Designing a nanobody against the Tdi1 C-terminal domain

A tyrosine on a strand of the target offers a binder both an aromatic ring to lean on and a hydroxyl for hydrogen bonding. Around it, a helix and several loops complete the site. The target is a T6SS immunity protein Tdi1 C-terminal domain-containing protein from Actinomycetes, possibly just one domain of it. All structures and binding effects here are computed, not measured.

Target: MQLIRQFAPETAAAALEEWLWLPGLDDLAPLAFSAFGDAFLYTAEGVWFLDTIEGTLTREWNNPAELQDALNTIEGEDRFLLGGLVHAASEAGIEPSESEVLSFKVPPILGGQFEADNVAACDFEVALSIAGQLHRQLKDVPPGTTISGFSLDQAE

Starting nanobody: QVQLVESGGGLVQAGGSLRLSCAASGFTFSILILWWYRQAPGKEREWVAAIPSGSPVAWYADSVKGRFTISRDNAKNTVYLQMNSLKPEDTAVYYCNVLMVWKNTQFETYWGQGTQVTVSA

Predicted structure:
Amino acid sequence: MQLIRQFAPETAAAALEEWLWLPGLDDLAPLAFSAFGDAFLYTAEGVWFLDTIEGTLTREWNNPAELQDALNTIEGEDRFLLGGLVHAASEAGIEPSESEVLSFKVPPILGGQFEADNVAACDFEVALSIAGQLHRQLKDVPPGTTISGFSLDQAE
Amino acid sequence: QVQLVESGGGLVQAGGSLRLSCAASGFTFSILILWWYRQAPGKEREWVAAIPSGSPVAWYADSVKGRFTISRDNAKNTVYLQMNSLKPEDTAVYYCNVLMVWKNTQFETYWGQGTQVTVSA
Repeated sequence: MQLIRQFAPETAAAALEEWLWLPGLDDLAPLAFSAFGDAFLYTAEGVWFLDTIEGTLTREWNNPAELQDALNTIEGEDRFLLGGLVHAASEAGIEPSESEVLSFKVPPILGGQFEADNVAACDFEVALSIAGQLHRQLKDVPPGTTISGFSLDQAE
Repeated sequence: QVQLVESGGGLVQAGGSLRLSCAASGFTFSILILWWYRQAPGKEREWVAAIPSGSPVAWYADSVKGRFTISRDNAKNTVYLQMNSLKPEDTAVYYCNVLMVWKNTQFETYWGQGTQVTVSA
């Protein structure tokens, strides 16, 4: 199973639409995605990581050489690519199609575990849209708040 | 098997220009980033420019910003390096390199044979 995924520019833009509430995201170009749909994005001045599990966008690297070096380490593979969980999901028979990514049945921010039995294949655009809507709704909720539900909608 | 062939090097006076080409062939998987590196005698190989497969926005090392331009022609699987305002310190063997997405857990890099650029004072 590939740890790095690529999607057509229009598909990547559609998948990221529900993440545009993050400051600065609309100025970045997609470079690649993890097997879980986390995004690597860039300008001429740097490389950013969109962590769809934590709902954060951070500038992690100054140039593509730093990105390559980081992803070629065990720590970088685990931190940015979830390599161990990708392997566990593959051993459990979870095989996403070319249009799918790995996704959590219960998102970790809602208490879901990082285990293969909490992973499924999901359409790439759907997976990123759901995560973007979820994190948009949670961004101002204090830590420790009990979450009983959320809504999924088209932008209003 | 992947093959990278650089061309366009030569001897040029300071202030002059050269355009390097790298023809790439033999791919069975997607190219993520195309690179130009250089290595001067007695020095470590250093990257000078990089361009992603899907975007015209490129990266440059500080030492070459404003003087060098990387570009690509996807139909020909070719990457170019336009080098302007050349300085004696640009003297090096120039290599192209590709970073490819491999279907297992490893990135693979491939190197060409290099082309010599010599800039005289």

Numbering is sequential along each chain, not an antibody scheme. At the start, the binder's CDR2 gathers around that tyrosine, target Y42, while CDR1, CDR3 and framework W47 meet the neighbouring surface. Every edit is in the binder, and each mutant is built from and compared with the incumbent, the best design so far.

1. We evaluate P52F+W102P. P52 in CDR2 rests against target L31 and Y42, while W102 in CDR3 only grazes target Q2. This binder is predicted to bind more weakly than the incumbent. It cannot be placed reliably on the target, so its contacts are unknown. Phenylalanine may be too bulky, or the new proline may distort CDR3; the pair does not separate these possibilities.

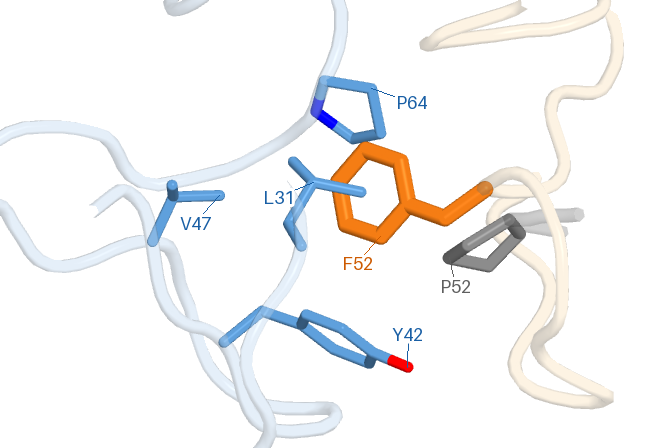
P52F with target L31, Y42, V47 and P64, showing the old side chain in gray, the new one in orange and target residues in blue. Only one of the repeated predictions is pictured each time, with dashes for its possible hydrogen bonds; the text counts only contacts that most of the models share.

2. In A50P+S55N, both edits fall in CDR2. A50 brushes target P64, and S55 both touches and hydrogen-bonds to target Y42. For binding, the pair is predicted to be detrimental. No dependable complex emerges. The longer asparagine might miss serine's hydrogen bond, or proline might strain the backbone.

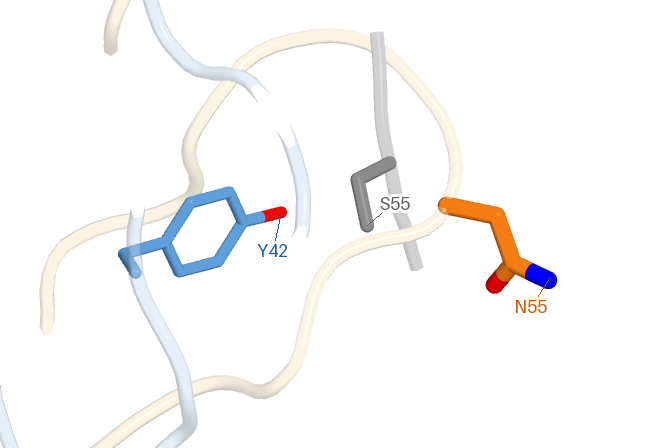
S55N beside target Y42, with the mutant laid onto the earlier design's pose.

3. P52D changes only the proline lying against target L31 and Y42. The P52D form is expected to grip the target far less tightly. Its binding mode is uncertain. A likely reason is that a carboxylate gives up water beside leucine and an aromatic ring without gaining a charged partner.

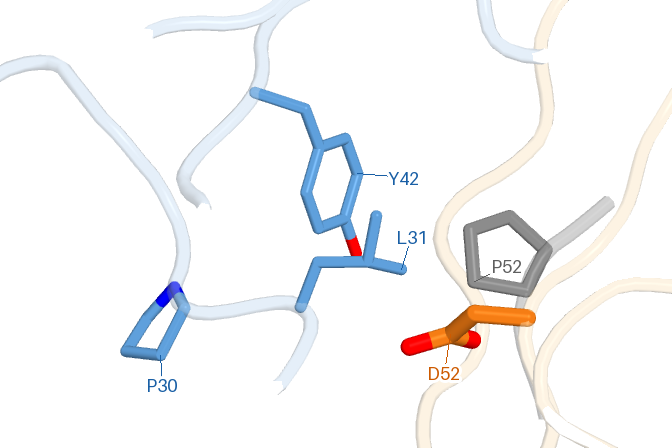
P52D with target P30, L31 and Y42.

4. Next comes A58P, at a CDR2 alanine that scarcely reaches target A44. The mutant is predicted to bind more weakly than the incumbent, and it has no trustworthy placement. So faint a contact explains little. Proline removes a backbone NH and restricts the chain, which could displace the binder's neighbouring V57 and W59.

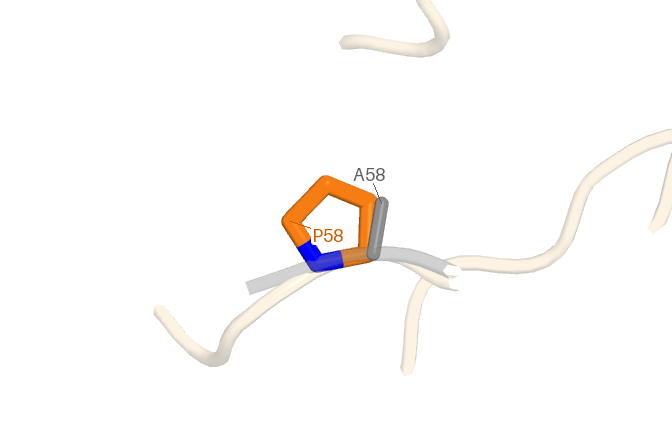
A58P, with no target residue close enough to be drawn.

5. W59F alters a CDR2 tryptophan that lies against target Y42, A44, V47 and P64 and hydrogen-bonds to the backbone of T43. The edit is computed to be detrimental to binding, and the complex is left unresolved. Phenylalanine is still aromatic, but it covers less surface and lacks the indole NH. Either loss could matter.

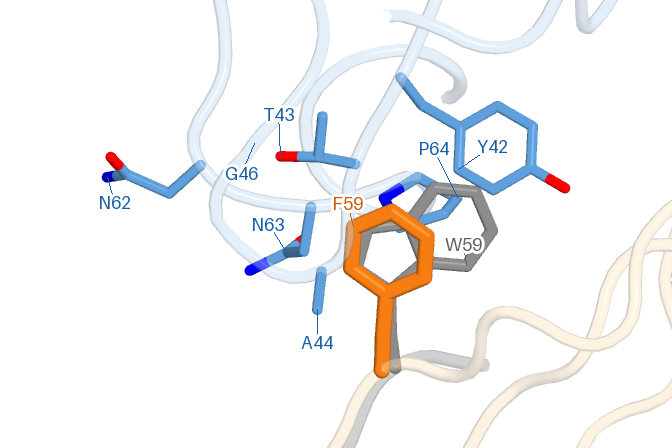
W59F with target Y42, T43, A44, G46, N62, N63 and P64.

6. I31T+T109L changes two peripheral residues: binder I31 in CDR1 grazes target Q6, and T109 in CDR3 grazes target Q68. This form is predicted to hold the target much less tightly. No reliable pose results, and the old contacts do not explain so large a loss.

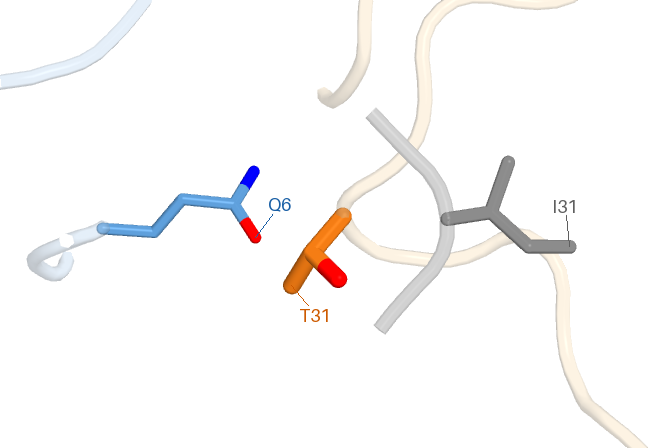
I31T near target Q6, with the mutant laid onto the earlier design's pose.

7. We evaluate P52Y+A58V. P52 sits against target L31 and Y42, and A58 is marginally in contact with target A44. Predicted binding is far weaker than the incumbent's, with no convincing arrangement of the two proteins. A large ring at 52 may crowd the site, though the branched valine could also disturb CDR2.

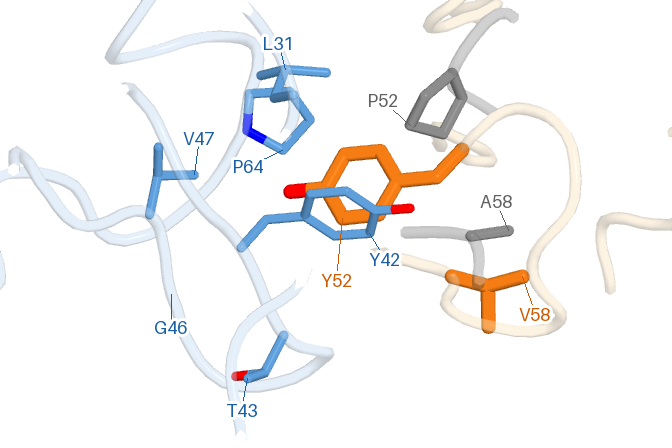
P52Y and A58V with target L31, Y42, T43, G46, V47 and P64.

8. L32D replaces a CDR1 leucine that nestles against target L31. For binding, L32D is predicted to be strongly detrimental. The mutant's position on the target is uncertain. It plausibly trades a nonpolar contact for a charge that is costly to bury.

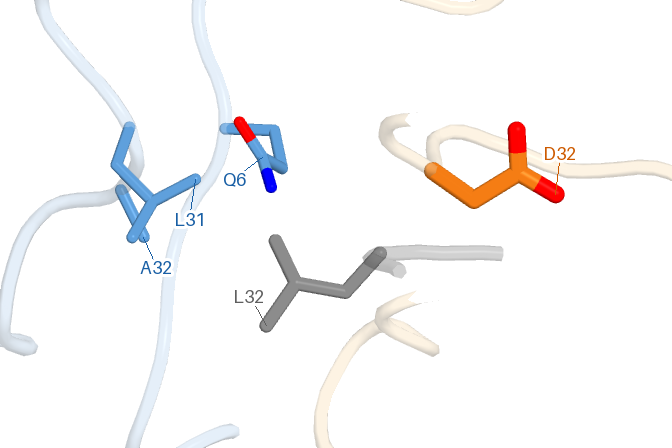
L32D with target Q6, L31 and A32.

9. W59G removes the side chain that spans target Y42, A44, V47 and P64 and bonds to the T43 backbone. The W59G form is expected to grip far less tightly, and it yields no credible pose. The loss exceeds that with phenylalanine, suggesting that a ring recovers part of what tryptophan provides. Glycine may also loosen the backbone.

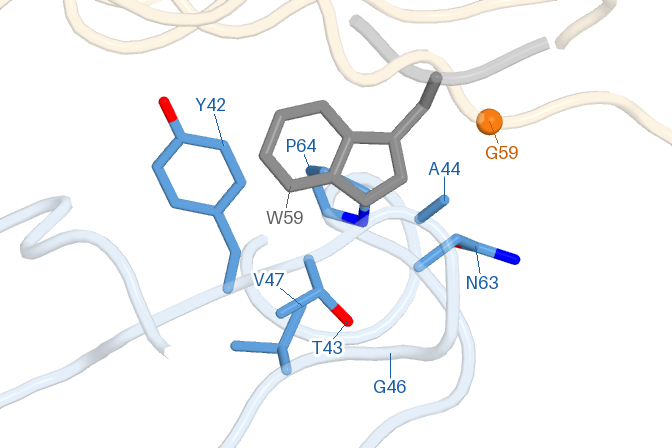
W59G with target Y42, T43, A44, G46, V47, N63 and P64.

10. Next is L99N, at a CDR3 leucine resting on Q68 in the target's helix. This binder is predicted to bind far more strongly than the incumbent. N99 now hydrogen-bonds to Q68. An amide can satisfy glutamine's polar end as leucine cannot, which probably helps. L99N is carried forward in the new incumbent.

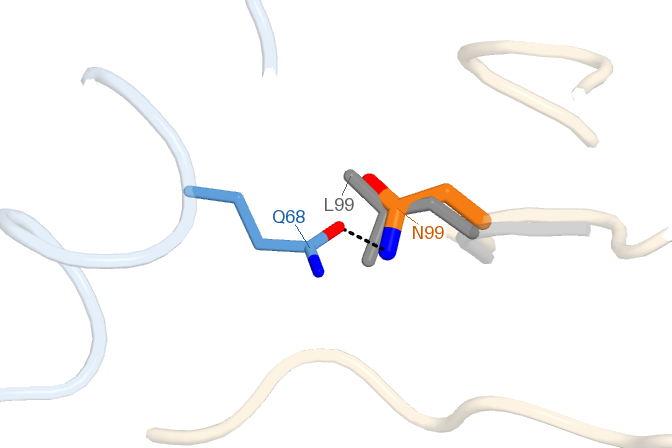
L99N beside target Q68.

11. L32I+M100W edits CDR1 and CDR3. In the current incumbent, binder L32 lies against target Q6, and M100 makes no consistent contact. The pair is computed to be strongly beneficial for binding. I32 keeps the Q6 contact, W100 settles against target I4, L31, L67 and Q68, and binder S30 gains a backbone hydrogen bond to Q6. Covering a largely nonpolar patch with indole is an attractive explanation, but neither edit is tested alone. Both join L99N in the incumbent.

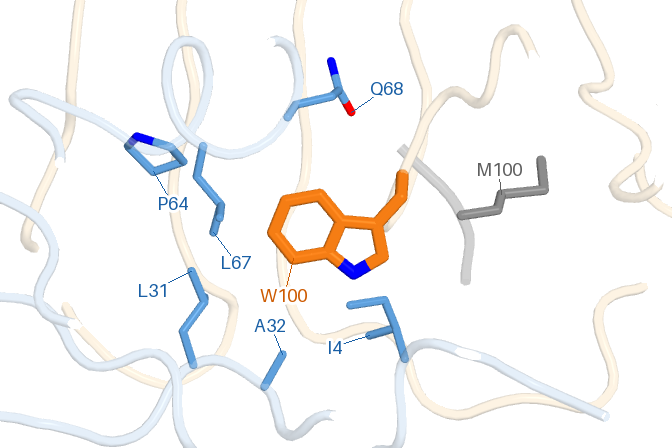
M100W with target I4, L31, A32, P64, L67 and Q68.

12. P52Y, on its own, replaces a proline that now touches only target Y42. This form is predicted to grip the target much less tightly. Y52 reaches both target L31 and Y42, while the bond from binder S30 to target Q6 disappears. Touching more of the target need not help: the large ring may nudge the binder out of its preferred fit.

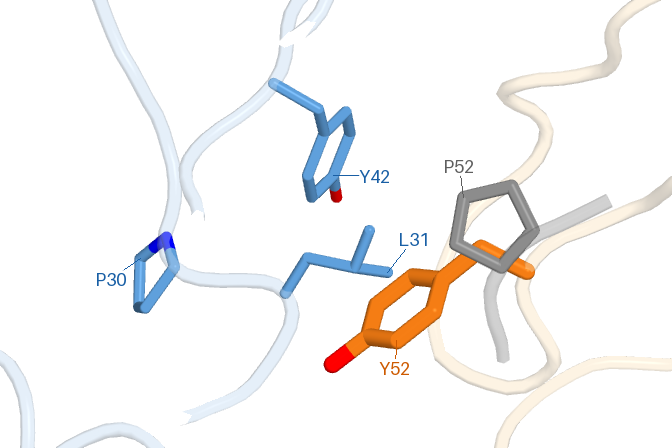
P52Y with target P30, L31 and Y42.

13. We evaluate P52Y+N99D. P52 rests on target Y42, and N99 in this incumbent hydrogen-bonds to target Q6 rather than Q68. The mutant is predicted to bind far more weakly than the incumbent. Y52 again meets target L31 and Y42, while D99 finds no stable partner. Binder S30 and I32 both lose Q6, and binder I31 picks up target P9. Aspartate lacks asparagine's donor group, but P52Y alone already gives a large loss, so the cost of N99D is unclear.

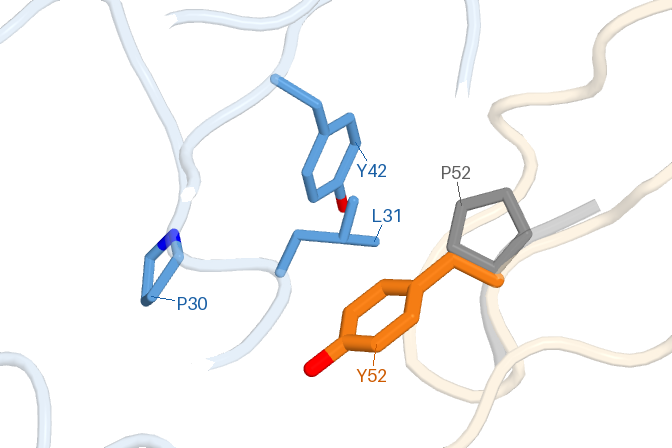
P52Y in the double mutant, with target P30, L31 and Y42.

14. P52I puts a branched aliphatic residue in place of the proline against target Y42. For binding, the edit is predicted to be roughly neutral. I52 keeps the Y42 contact, binder W102 gains target N72, and the S30 bond to target Q6 is lost. Losing that bond is therefore unlikely to explain the P52Y result by itself. Position 52 seems to accept a compact nonpolar side chain, not only proline. The incumbent stays.

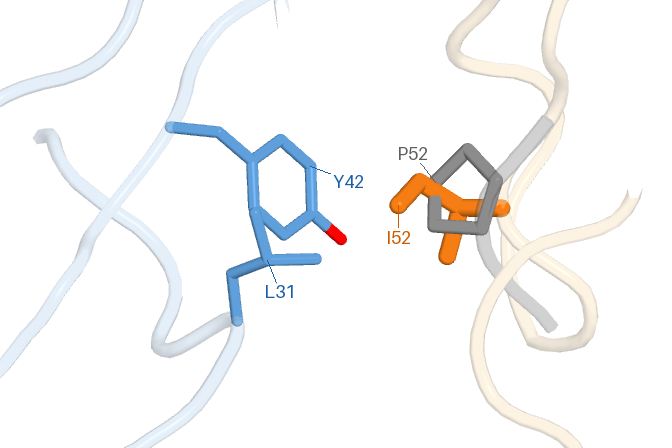
P52I with target L31 and Y42.

15. W35G+N99H changes CDR1's W35, which covers target P64, A65 and Q68, and CDR3's N99, which hydrogen-bonds to target Q6. This form is expected to hold the target far less tightly, and it cannot be positioned with confidence. Glycine probably leaves a gap over the helix, and histidine may not fit where asparagine does. Their separate effects are unknown.

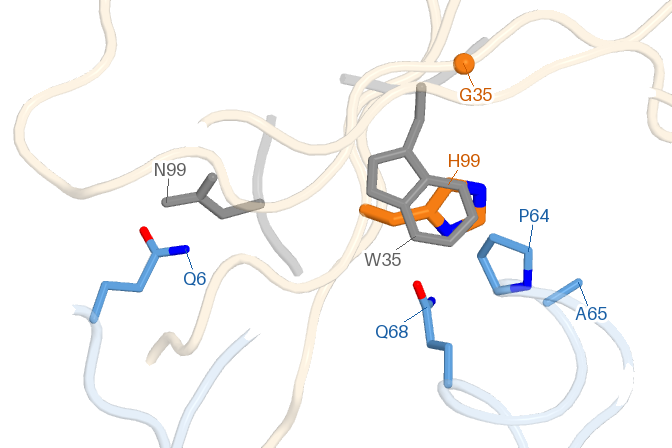
W35G and N99H with target Q6, P64, A65 and Q68.

The best design overall is mutant 11, carrying L32I+L99N+M100W. It is predicted to bind far more strongly than the starting nanobody, and its interface is modelled with confidence.

Final nanobody: QVQLVESGGGLVQAGGSLRLSCAASGFTFSIIILWWYRQAPGKEREWVAAIPSGSPVAWYADSVKGRFTISRDNAKNTVYLQMNSLKPEDTAVYYCNVNWVWKNTQFETYWGQGTQVTVSA

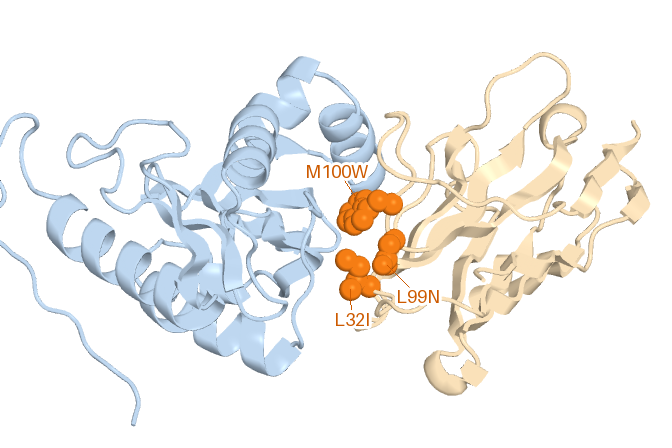
The whole final complex, with the target pale blue, the binder pale orange and side chains that differ from the start as orange spheres.

What does this target want? Around its Y42, the predictions favor nonpolar cover from CDR2: tryptophan at binder 59 and compact proline or isoleucine at 52, alongside S55 and V57. Binder W35 and W47 cover the start of the target's helix, and W100 spans the patch of target I4, L31 and L67, although none of these three is tested alone.

At the polar rim, the predictions favor asparagine over leucine at binder 99, within reach of target Q6 or Q68, and an aliphatic residue at 32. In the final model, binder Y37 also hydrogen-bonds to target Q68, the backbone of binder V101 and K103 to N72, and binder N104 to E77. The predictions argue against aspartate at binder 32 or 52, tyrosine and probably other bulky rings at 52, proline at 58, and shrinking W59.